A nanobody against a helix-turn-helix protein from Jatrophihabitans

The starting nanobody sits across a helix and a neighbouring loop of its target, a helix-turn-helix protein from Jatrophihabitans.

Target: MQMRVRDLAALTAYVRLLGVSQRRLAGDAGVGHATVNHLLSGRRRHCSAETAAAIERALGCPSGLFFEPVDPVEARVLATRRVTR

Starting nanobody: EVQLVESGGGTVQPGGSLRLSCEVSGTGIRILLMGWDRQAPGKQRELVATIIIGYGAMYADSVKGRFAISRDKDKNTVYLEMNNLKPEDTAVYYCDVGAFRRGSRRLLQSWGQGTQVTVSS

Computed backbone of the complex, before any changes:
Amino acid sequence: MQMRVRDLAALTAYVRLLGVSQRRLAGDAGVGHATVNHLLSGRRRHCSAETAAAIERALGCPSGLFFEPVDPVEARVLATRRVTR
Amino acid sequence: EVQLVESGGGTVQPGGSLRLSCEVSGTGIRILLMGWDRQAPGKQRELVATIIIGYGAMYADSVKGRFAISRDKDKNTVYLEMNNLKPEDTAVYYCDVGAFRRGSRRLLQSWGQGTQVTVSS
């Protein structure tokens, strides 16, 4: 199942207000630093459900606040899309 | 310690309105999140609406345009105005708060006991 960032501005504002570094967030979530960096910068909008849940748990926020499920049609497009950048 | 007291639930007909309130009390806390979750019978708890203090409000897609979240910072109270209620809105609604406590750098969530909202014809 693929998840997407619900609102990048809200996520980045929350991380700033929380006062956690990207490295610490990545460590607490058990995910790669590059993954966190790309999600918070907007270079990457999608991730697995496991990654989304781990990040939200590390942020201490309600489940689903920053990540939402991708609908089935969009998920199929993402699964077949070439990575070009 | 954080204490949360919810009120305002009840039974209404479809198309009706309700206003939920949650009073938050406690010493040595700094609140970052105030909001509402809900859980219908046999379903998982889901986000309804949350205020990020210093940023703004966020809503679940299913309630956008019908529900409005607000706060009274003088009383540390969060409200949920629910309009055009539908049977699918029937659930227990929980106030939730994310706060820093004295001596902690970790945001901790607290939930209230819940208030029942029933929408039936």
């Amino acid at each position: 199942m693929q998840m997407r960032v619900r609102d990048l501005a809200a996520l980045t504002a929350y991380v700033r207000l929380l006062g956690v570094s990207q490295r610490r967030l990545a460590g607490d979530a058990g995910v790669g630093h590059a993954t966190v960096n790309h999600l918070l910068s907007g270079r990457r909008r999608h991730c697995s459900a496991e990654t989304a849940a781990a990040i939200e748990r590390a942020l201490g926020c309600p489940s689903g606040l920053f990540f939402e499920p991708v609908d089935p049609v969009e998920a199929r497009v993402l699964a077949t899309r070439r990575v070009t950048r | 310690e954080v204490q949360l007291v919810e009120s305002g639930g009840g039974t209404v007909q479809p198309g009706g309105s309700l206003r939920l309130s949650c009073e938050v009390s406690g010493t040595g806390i700094r609140i970052l999140l105030m909001g509402w979750d809900r859980q219908a019978p046999g379903k998982q708890r889901e986000l309804v609406a949350t205020i990020i203090i210093g940023y703004g409000a966020m809503y679940a897609d299913s309630v956008k345009g019908r529900f409005a979240i607000s706060r009274d910072k003088d009383k540390n109270t969060v409200y949920l105005e629910m309009n055009n209620l539908k049977p699918e809105d029937t659930a227990v609604y929980y106030c939730d708060v994310g706060a820093f406590r004295r001596g902690s750098r970790r945001l901790l969530q607290s939930w209230g006991q819940g208030t029942q909202v029933t929408v039936s014809s």

Numbering runs sequentially along each chain, without an antibody scheme. The target's helix presents A9, A10, A13, Y14, L17 and L18, and its loop presents C61, P62, L65 and F66. The binder's CDR1 and CDR3 reach both, while CDR2 covers the alanines, L65 and F66. All structures and effects here come from comparing computed models, and none is measured. Mutations are always in the binder, and each mutant is built on and compared with the best design so far, the incumbent.

1. Is I53L/G54K/Y55T/D96Y likely to hurt the interaction? In CDR2, I53 and G54 graze the target's L17, while Y55 covers its A9, A10 and A13 and hydrogen-bonds to the A10 backbone. D96 in CDR3 brushes target P62. Yes, the predicted harm is large, and no reliable pose emerges. Threonine may be too small to cover the alanines, though any of these mutations could be responsible.

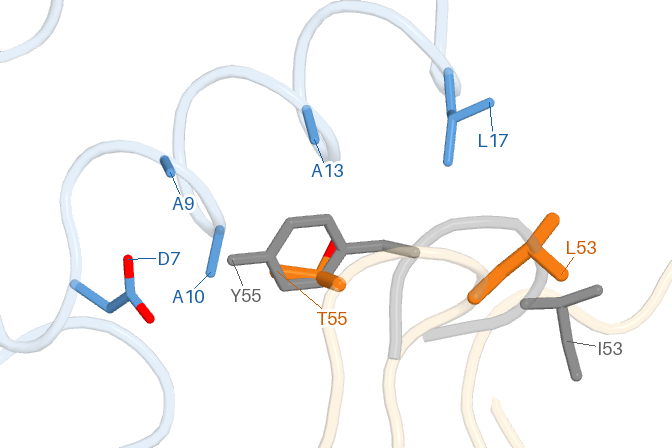
Y55T and I53L near target A9, A10, A13 and L17, with old side chains gray, new ones orange and target residues blue. The close-ups each come from a single predicted structure, whose polar contacts are dashed; some don't hold up in repeat predictions, and the text doesn't count them.

2. Would L32N lose grip in the model? L32 in CDR1 lies against the target's Y14, L17 and L18. Yes, its predicted grip loosens. N32 keeps only L17, and the binder's L107 and Q109 lose target Y14 and P62 respectively. A shorter, polar side chain probably covers this greasy patch less well.

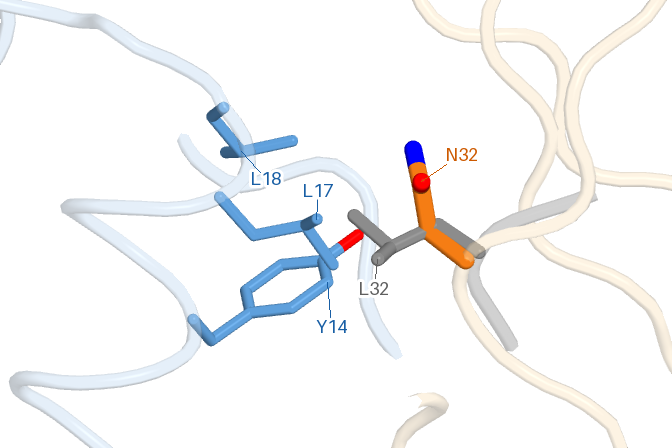
L32N beside target Y14, L17 and L18.

3. Does Y55H/L107F improve, impair or maintain predicted binding? Y55 covers the target's alanines, and L107 in CDR3 rests on its Y14 and L18. It likely impairs binding severely, and the model cannot place the binder with confidence. Histidine may be too polar for the alanines, or phenylalanine too bulky for its slot.

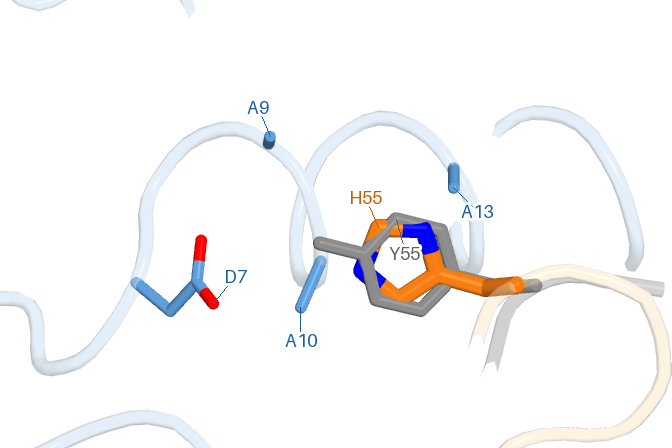
Y55H beside target D7, A9, A10 and A13.

4. In which direction does Y55I/D96W push predicted binding? Y55 lies over the target's alanines, and D96 just reaches its P62. Downward. I55 meets target A13 and Y14 but gives up A9, A10 and the hydrogen bond. W96 and the framework's L47 both settle against target P62, which seemingly cannot make up for the missing ring.

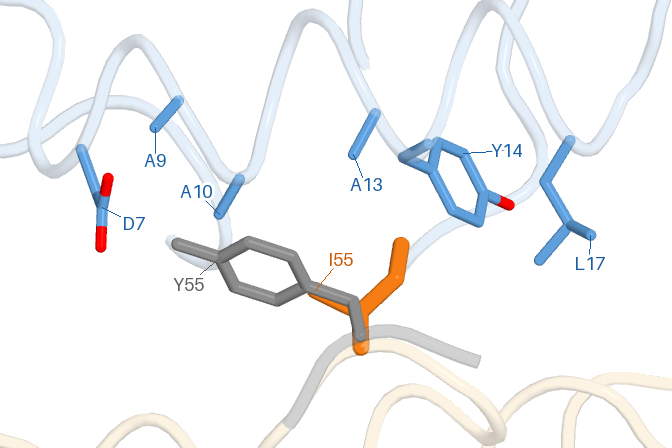
Y55I among target A9, A10, A13 and Y14.

5. Should L32F/Y55F hurt the interaction? L32 touches the target's Y14, L17 and L18, and Y55 its alanines. Yes, the prediction is far worse, with no dependable pose. A ring at 32 may crowd the helix, and F55 lacks a hydroxyl for hydrogen bonding, but this pair cannot separate those effects.

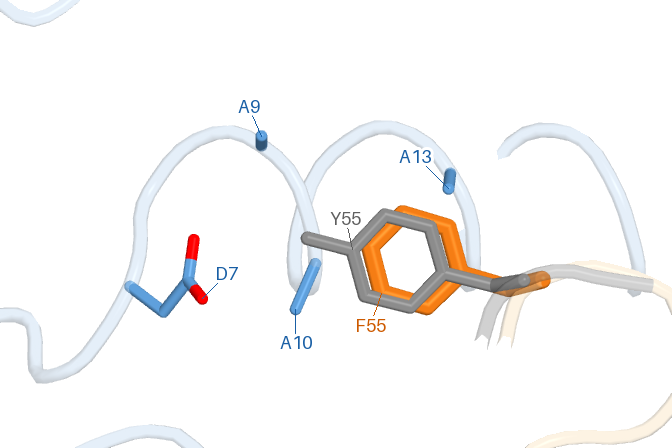
Y55F beside target A9, A10 and A13.

6. Would L32N/Y55F/M58I/R102L lose grip in the model? L32 and Y55 sit on the target's helix, M58 in CDR2 touches its R6, A10 and L65, and R102 in CDR3 has no lasting contact. No, its predicted grip tightens, and this mutant becomes the incumbent. N32 meets target Y14 and L17, F55 covers the same alanines without the hydrogen bond, and I58 trades R6 for D7. L102 stays clear, and the binder's L107 and Q109 lose target Y14 and P62. Since L32N alone does harm, its companions presumably compensate or change its setting, but none can be singled out.

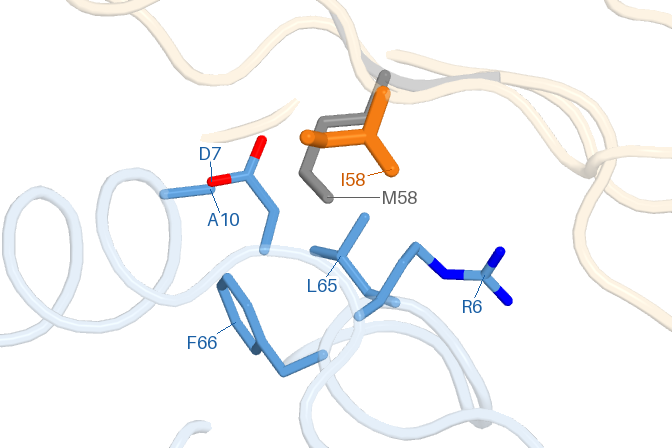
M58I among target R6, D7, A10 and L65.

7. What is the estimate for N32K/L33F/F55W/I58M: better, worse or unchanged? N32 touches the target's Y14 and L17, L33 its Y14, C61 and L65, F55 its alanines, and I58 its D7, A10 and L65. Binding is likely much worse, and no trustworthy pose is found. Every replacement is longer or bulkier, so crowding is plausible.

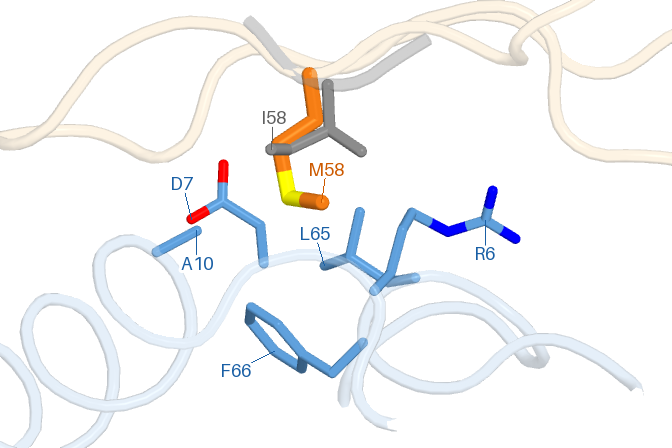
I58M among target R6, D7, A10 and L65.

8. Which way does T50I/R105K move predicted binding? T50 in CDR2 rests on the target's L65, while R105 in CDR3 makes no steady contact. Sharply downward, leaving the pose uncertain. Isoleucine might seem a natural partner for leucine, and the contacts do not explain the loss.

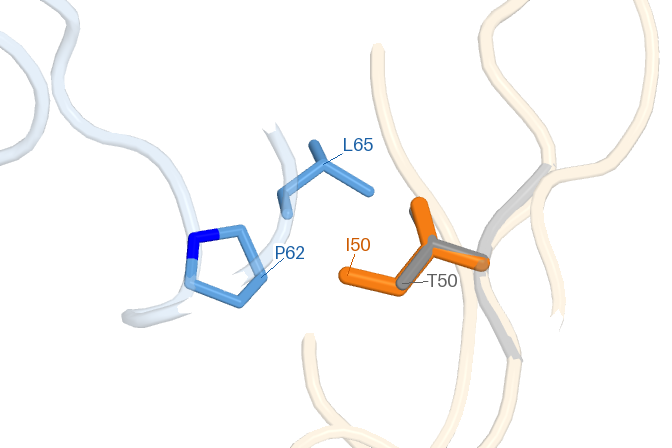
T50I, laid onto the earlier design's pose, near target P62 and L65.

9. Is Y59F/D96R likely to hurt? Y59 in CDR2 skims the target's R6, and D96 now sits against its P62. Yes, the predicted damage is large. F59 still skims R6, while R96 only grazes P62, which the binder's Q109 regains. The binder's N32, L33 and I58 lose target Y14, C61 and A10 respectively. Such scattered losses suggest that the whole binder shifts.

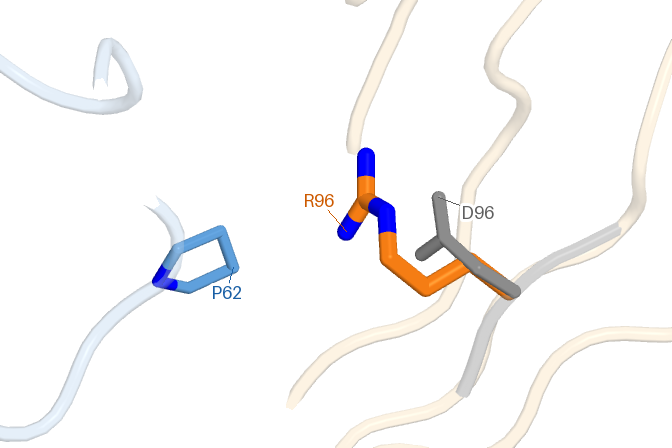
D96R near target P62, with the old binder laid onto the new pose.

10. Would R30Y/N32F/L33F/G98S lose grip in the model? In CDR1, R30 grazes the target's L17, and N32 and L33 flank its Y14. G98 in CDR3 brushes target G60. Yes, its predicted grip loosens greatly, and no pose is convincing. Three new rings may overfill the space around CDR1, though the serine cannot be cleared.

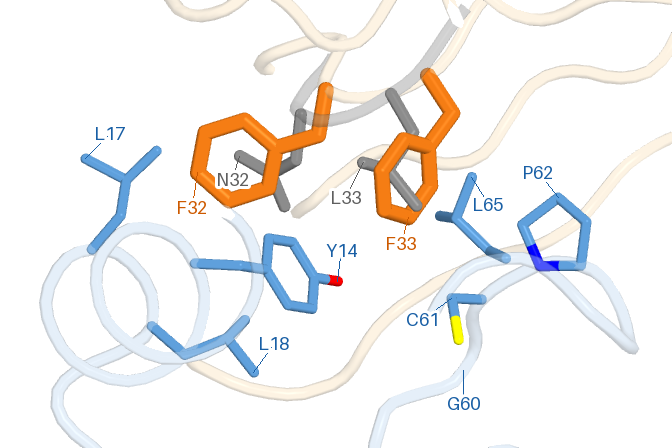
L33F and N32F near target Y14, L17, L18, C61 and L65.

11. Does M34V improve, impair or maintain predicted binding? M34 in CDR1 has no steady contact with the target. It likely maintains binding, and the incumbent stays. V34 makes no steady contact either, so this hydrophobic swap probably leaves the interface undisturbed.

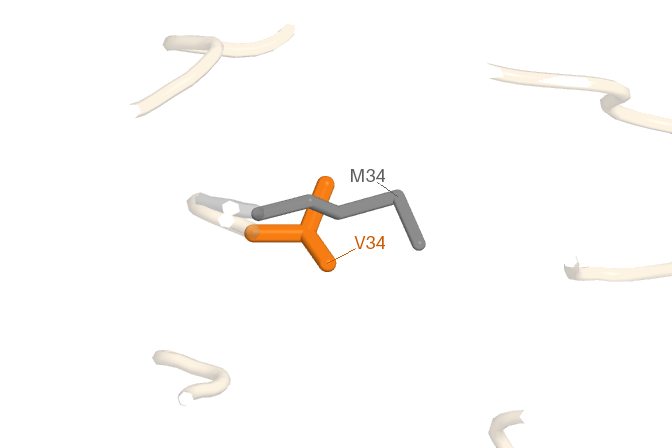
M34V, with no target residue close enough to be drawn.

12. In which direction does N32Q push predicted binding? N32 rests against the target's Y14 and L17. Downward. Q32 only skims them, and the binder's L107 loses target L18, although Q109 picks up P62. The amide is the same, so the extra length probably fits poorly.

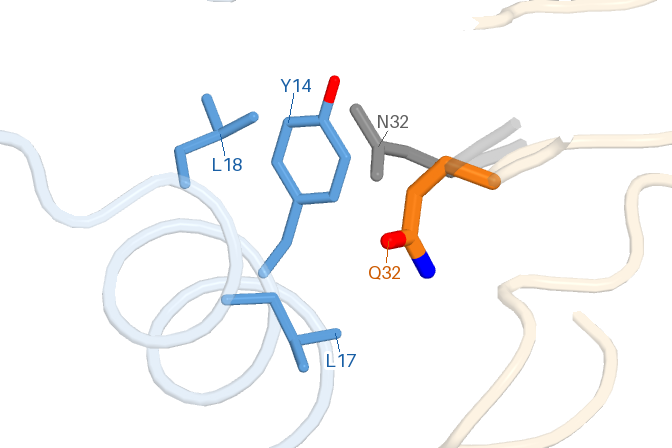
N32Q beside target Y14, L17 and L18.

13. Should S104T/Q109R hurt the interaction? Both are in CDR3, where S104 has no lasting contact and Q109 leans on the target's C61. No, it is predicted to help, and this mutant becomes the incumbent. R109 hydrogen-bonds to the backbone of target C61 and lies against P62, while T104 stays clear. Arginine's reach and hydrogen-bond donors suit an exposed loop backbone, a plausible explanation, though neither mutation is tested alone.

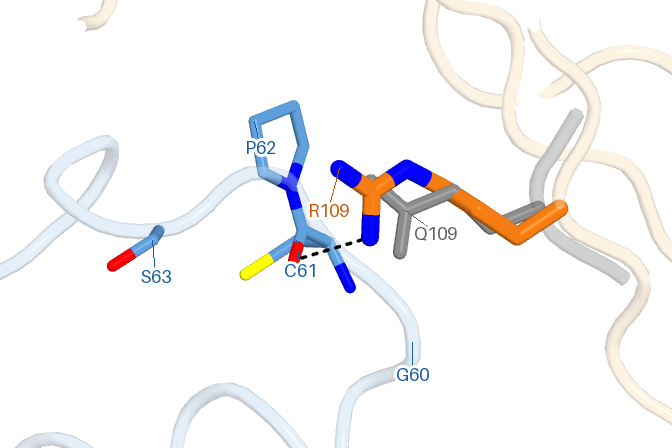
Q109R beside target G60, C61, P62 and S63.

14. Would G98T lose grip in the model? G98 has no steady target contact in this incumbent. No, its predicted grip tightens, and the mutation is carried forward. T98 hydrogen-bonds to the backbone of target G60. The binder's F100 takes over target L18 from L107, and N32 loses target Y14. The new bond probably helps, and threonine may also stiffen CDR3 where glycine leaves it flexible.

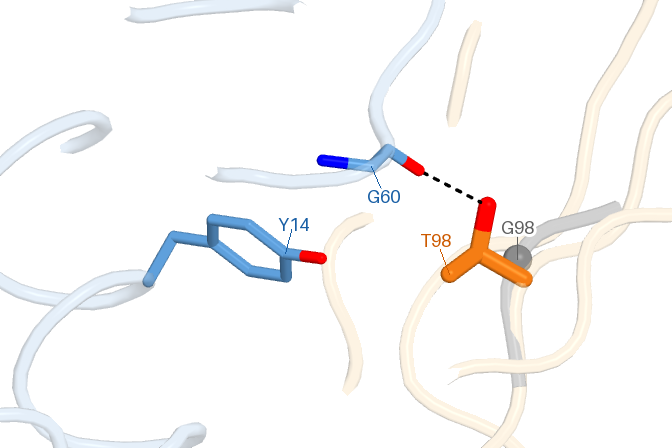
G98T near target Y14 and G60.

15. What is the estimate for T50Y/F100W: better, worse or unchanged? T50 touches the target's L65, and F100 its L18. Binding is likely worse. Y50 reaches target P62 as well as L65, W100 keeps L18, and the binder's N32 gains L18. The added contacts do not explain the decline, though larger rings might fit with strain.

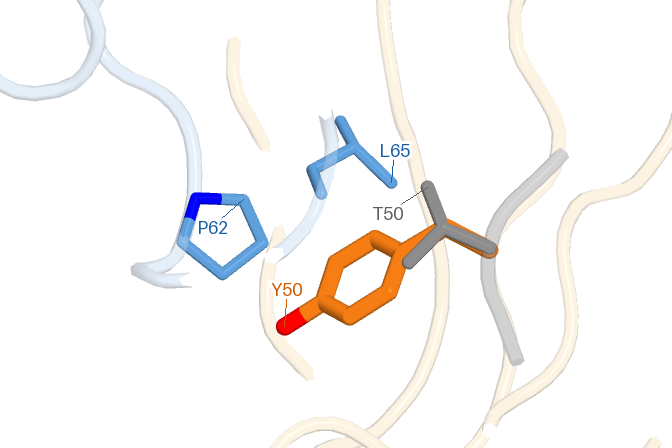
T50Y near target P62 and L65.

16. Which way does L33M/Y59F move predicted binding? L33 nestles among the target's Y14, C61 and L65, and Y59 skims its R6. Steeply downward. M33 and F59 keep the same partners, the binder's N32 regains target Y14, and I52 loses target A10. These modest changes hardly explain the drop. Y59F appears in both this mutant and mutant 9, so its lost hydroxyl is a suspect, but an unproven one.

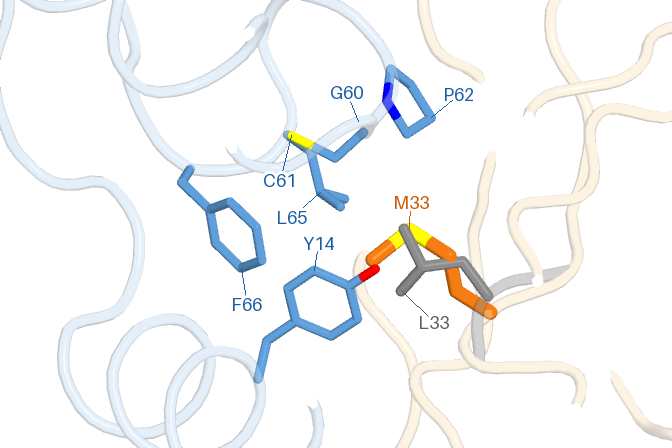
L33M among target Y14, C61, L65 and F66.

17. Is F55I likely to hurt? F55 spans the target's A9, A10 and A13. Yes, it is predicted to weaken the interaction. I55 keeps only A13, the binder's I52 and I58 lose target A10, and R30 loses a hydrogen bond to the target's L17 backbone. Alanines leave a shallow surface that a flat ring probably covers better than a branched chain, in keeping with mutant 4.

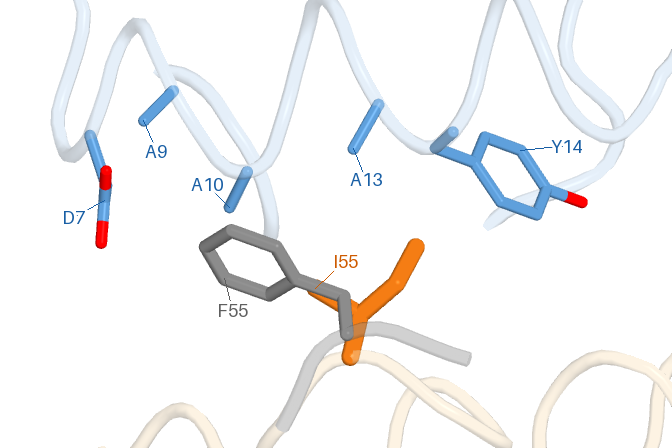
F55I beside target A9, A10 and A13.

The best design overall is mutant 14, which carries L32N/Y55F/M58I/G98T/R102L/S104T/Q109R. It has a confidently modelled interface and is predicted to bind far better than the start.

Final nanobody: EVQLVESGGGTVQPGGSLRLSCEVSGTGIRINLMGWDRQAPGKQRELVATIIIGFGAIYADSVKGRFAISRDKDKNTVYLEMNNLKPEDTAVYYCDVTAFRLGTRRLLRSWGQGTQVTVSS

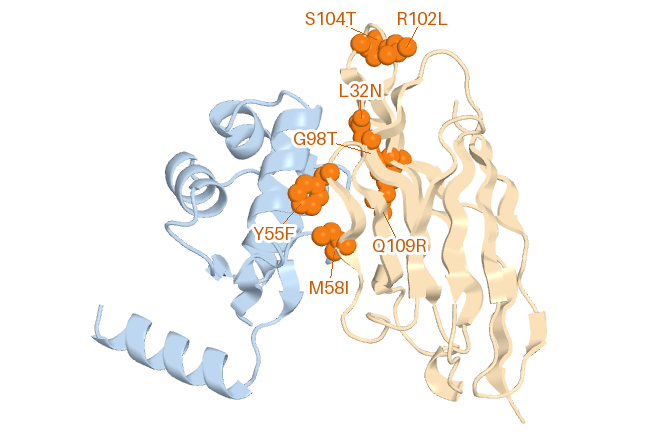
The final complex, with the target pale blue, the binder pale orange and side chains that differ from the start shown as orange spheres.

What does this target want? The predictions favor a ring at binder position 55 over the target's A9, A10 and A13, with phenylalanine preferred to isoleucine. Around it they favor moderate hydrophobic side chains: L33 between target Y14, C61 and L65, I52 against A10, Y14 and F66, I58 against A10 and L65, and F100 on L18. The binder's L47 and small T50 complete the cover of target L65.

At the edges, the predictions favor hydrogen bonds to the target's backbone: T98 to G60, which has the most direct support, R109 to C61 and R30 to L17. At binder position 32, leucine beats asparagine in the starting design and asparagine beats glutamine later, so a compact side chain looks safest.

They discourage added bulk at binder positions 32, 33 and 50 and the loss of Y59's hydroxyl, although most of that evidence comes from combined mutations. The binder's D61 remains near the like-charged target E68, a possible repulsion that no mutant tests.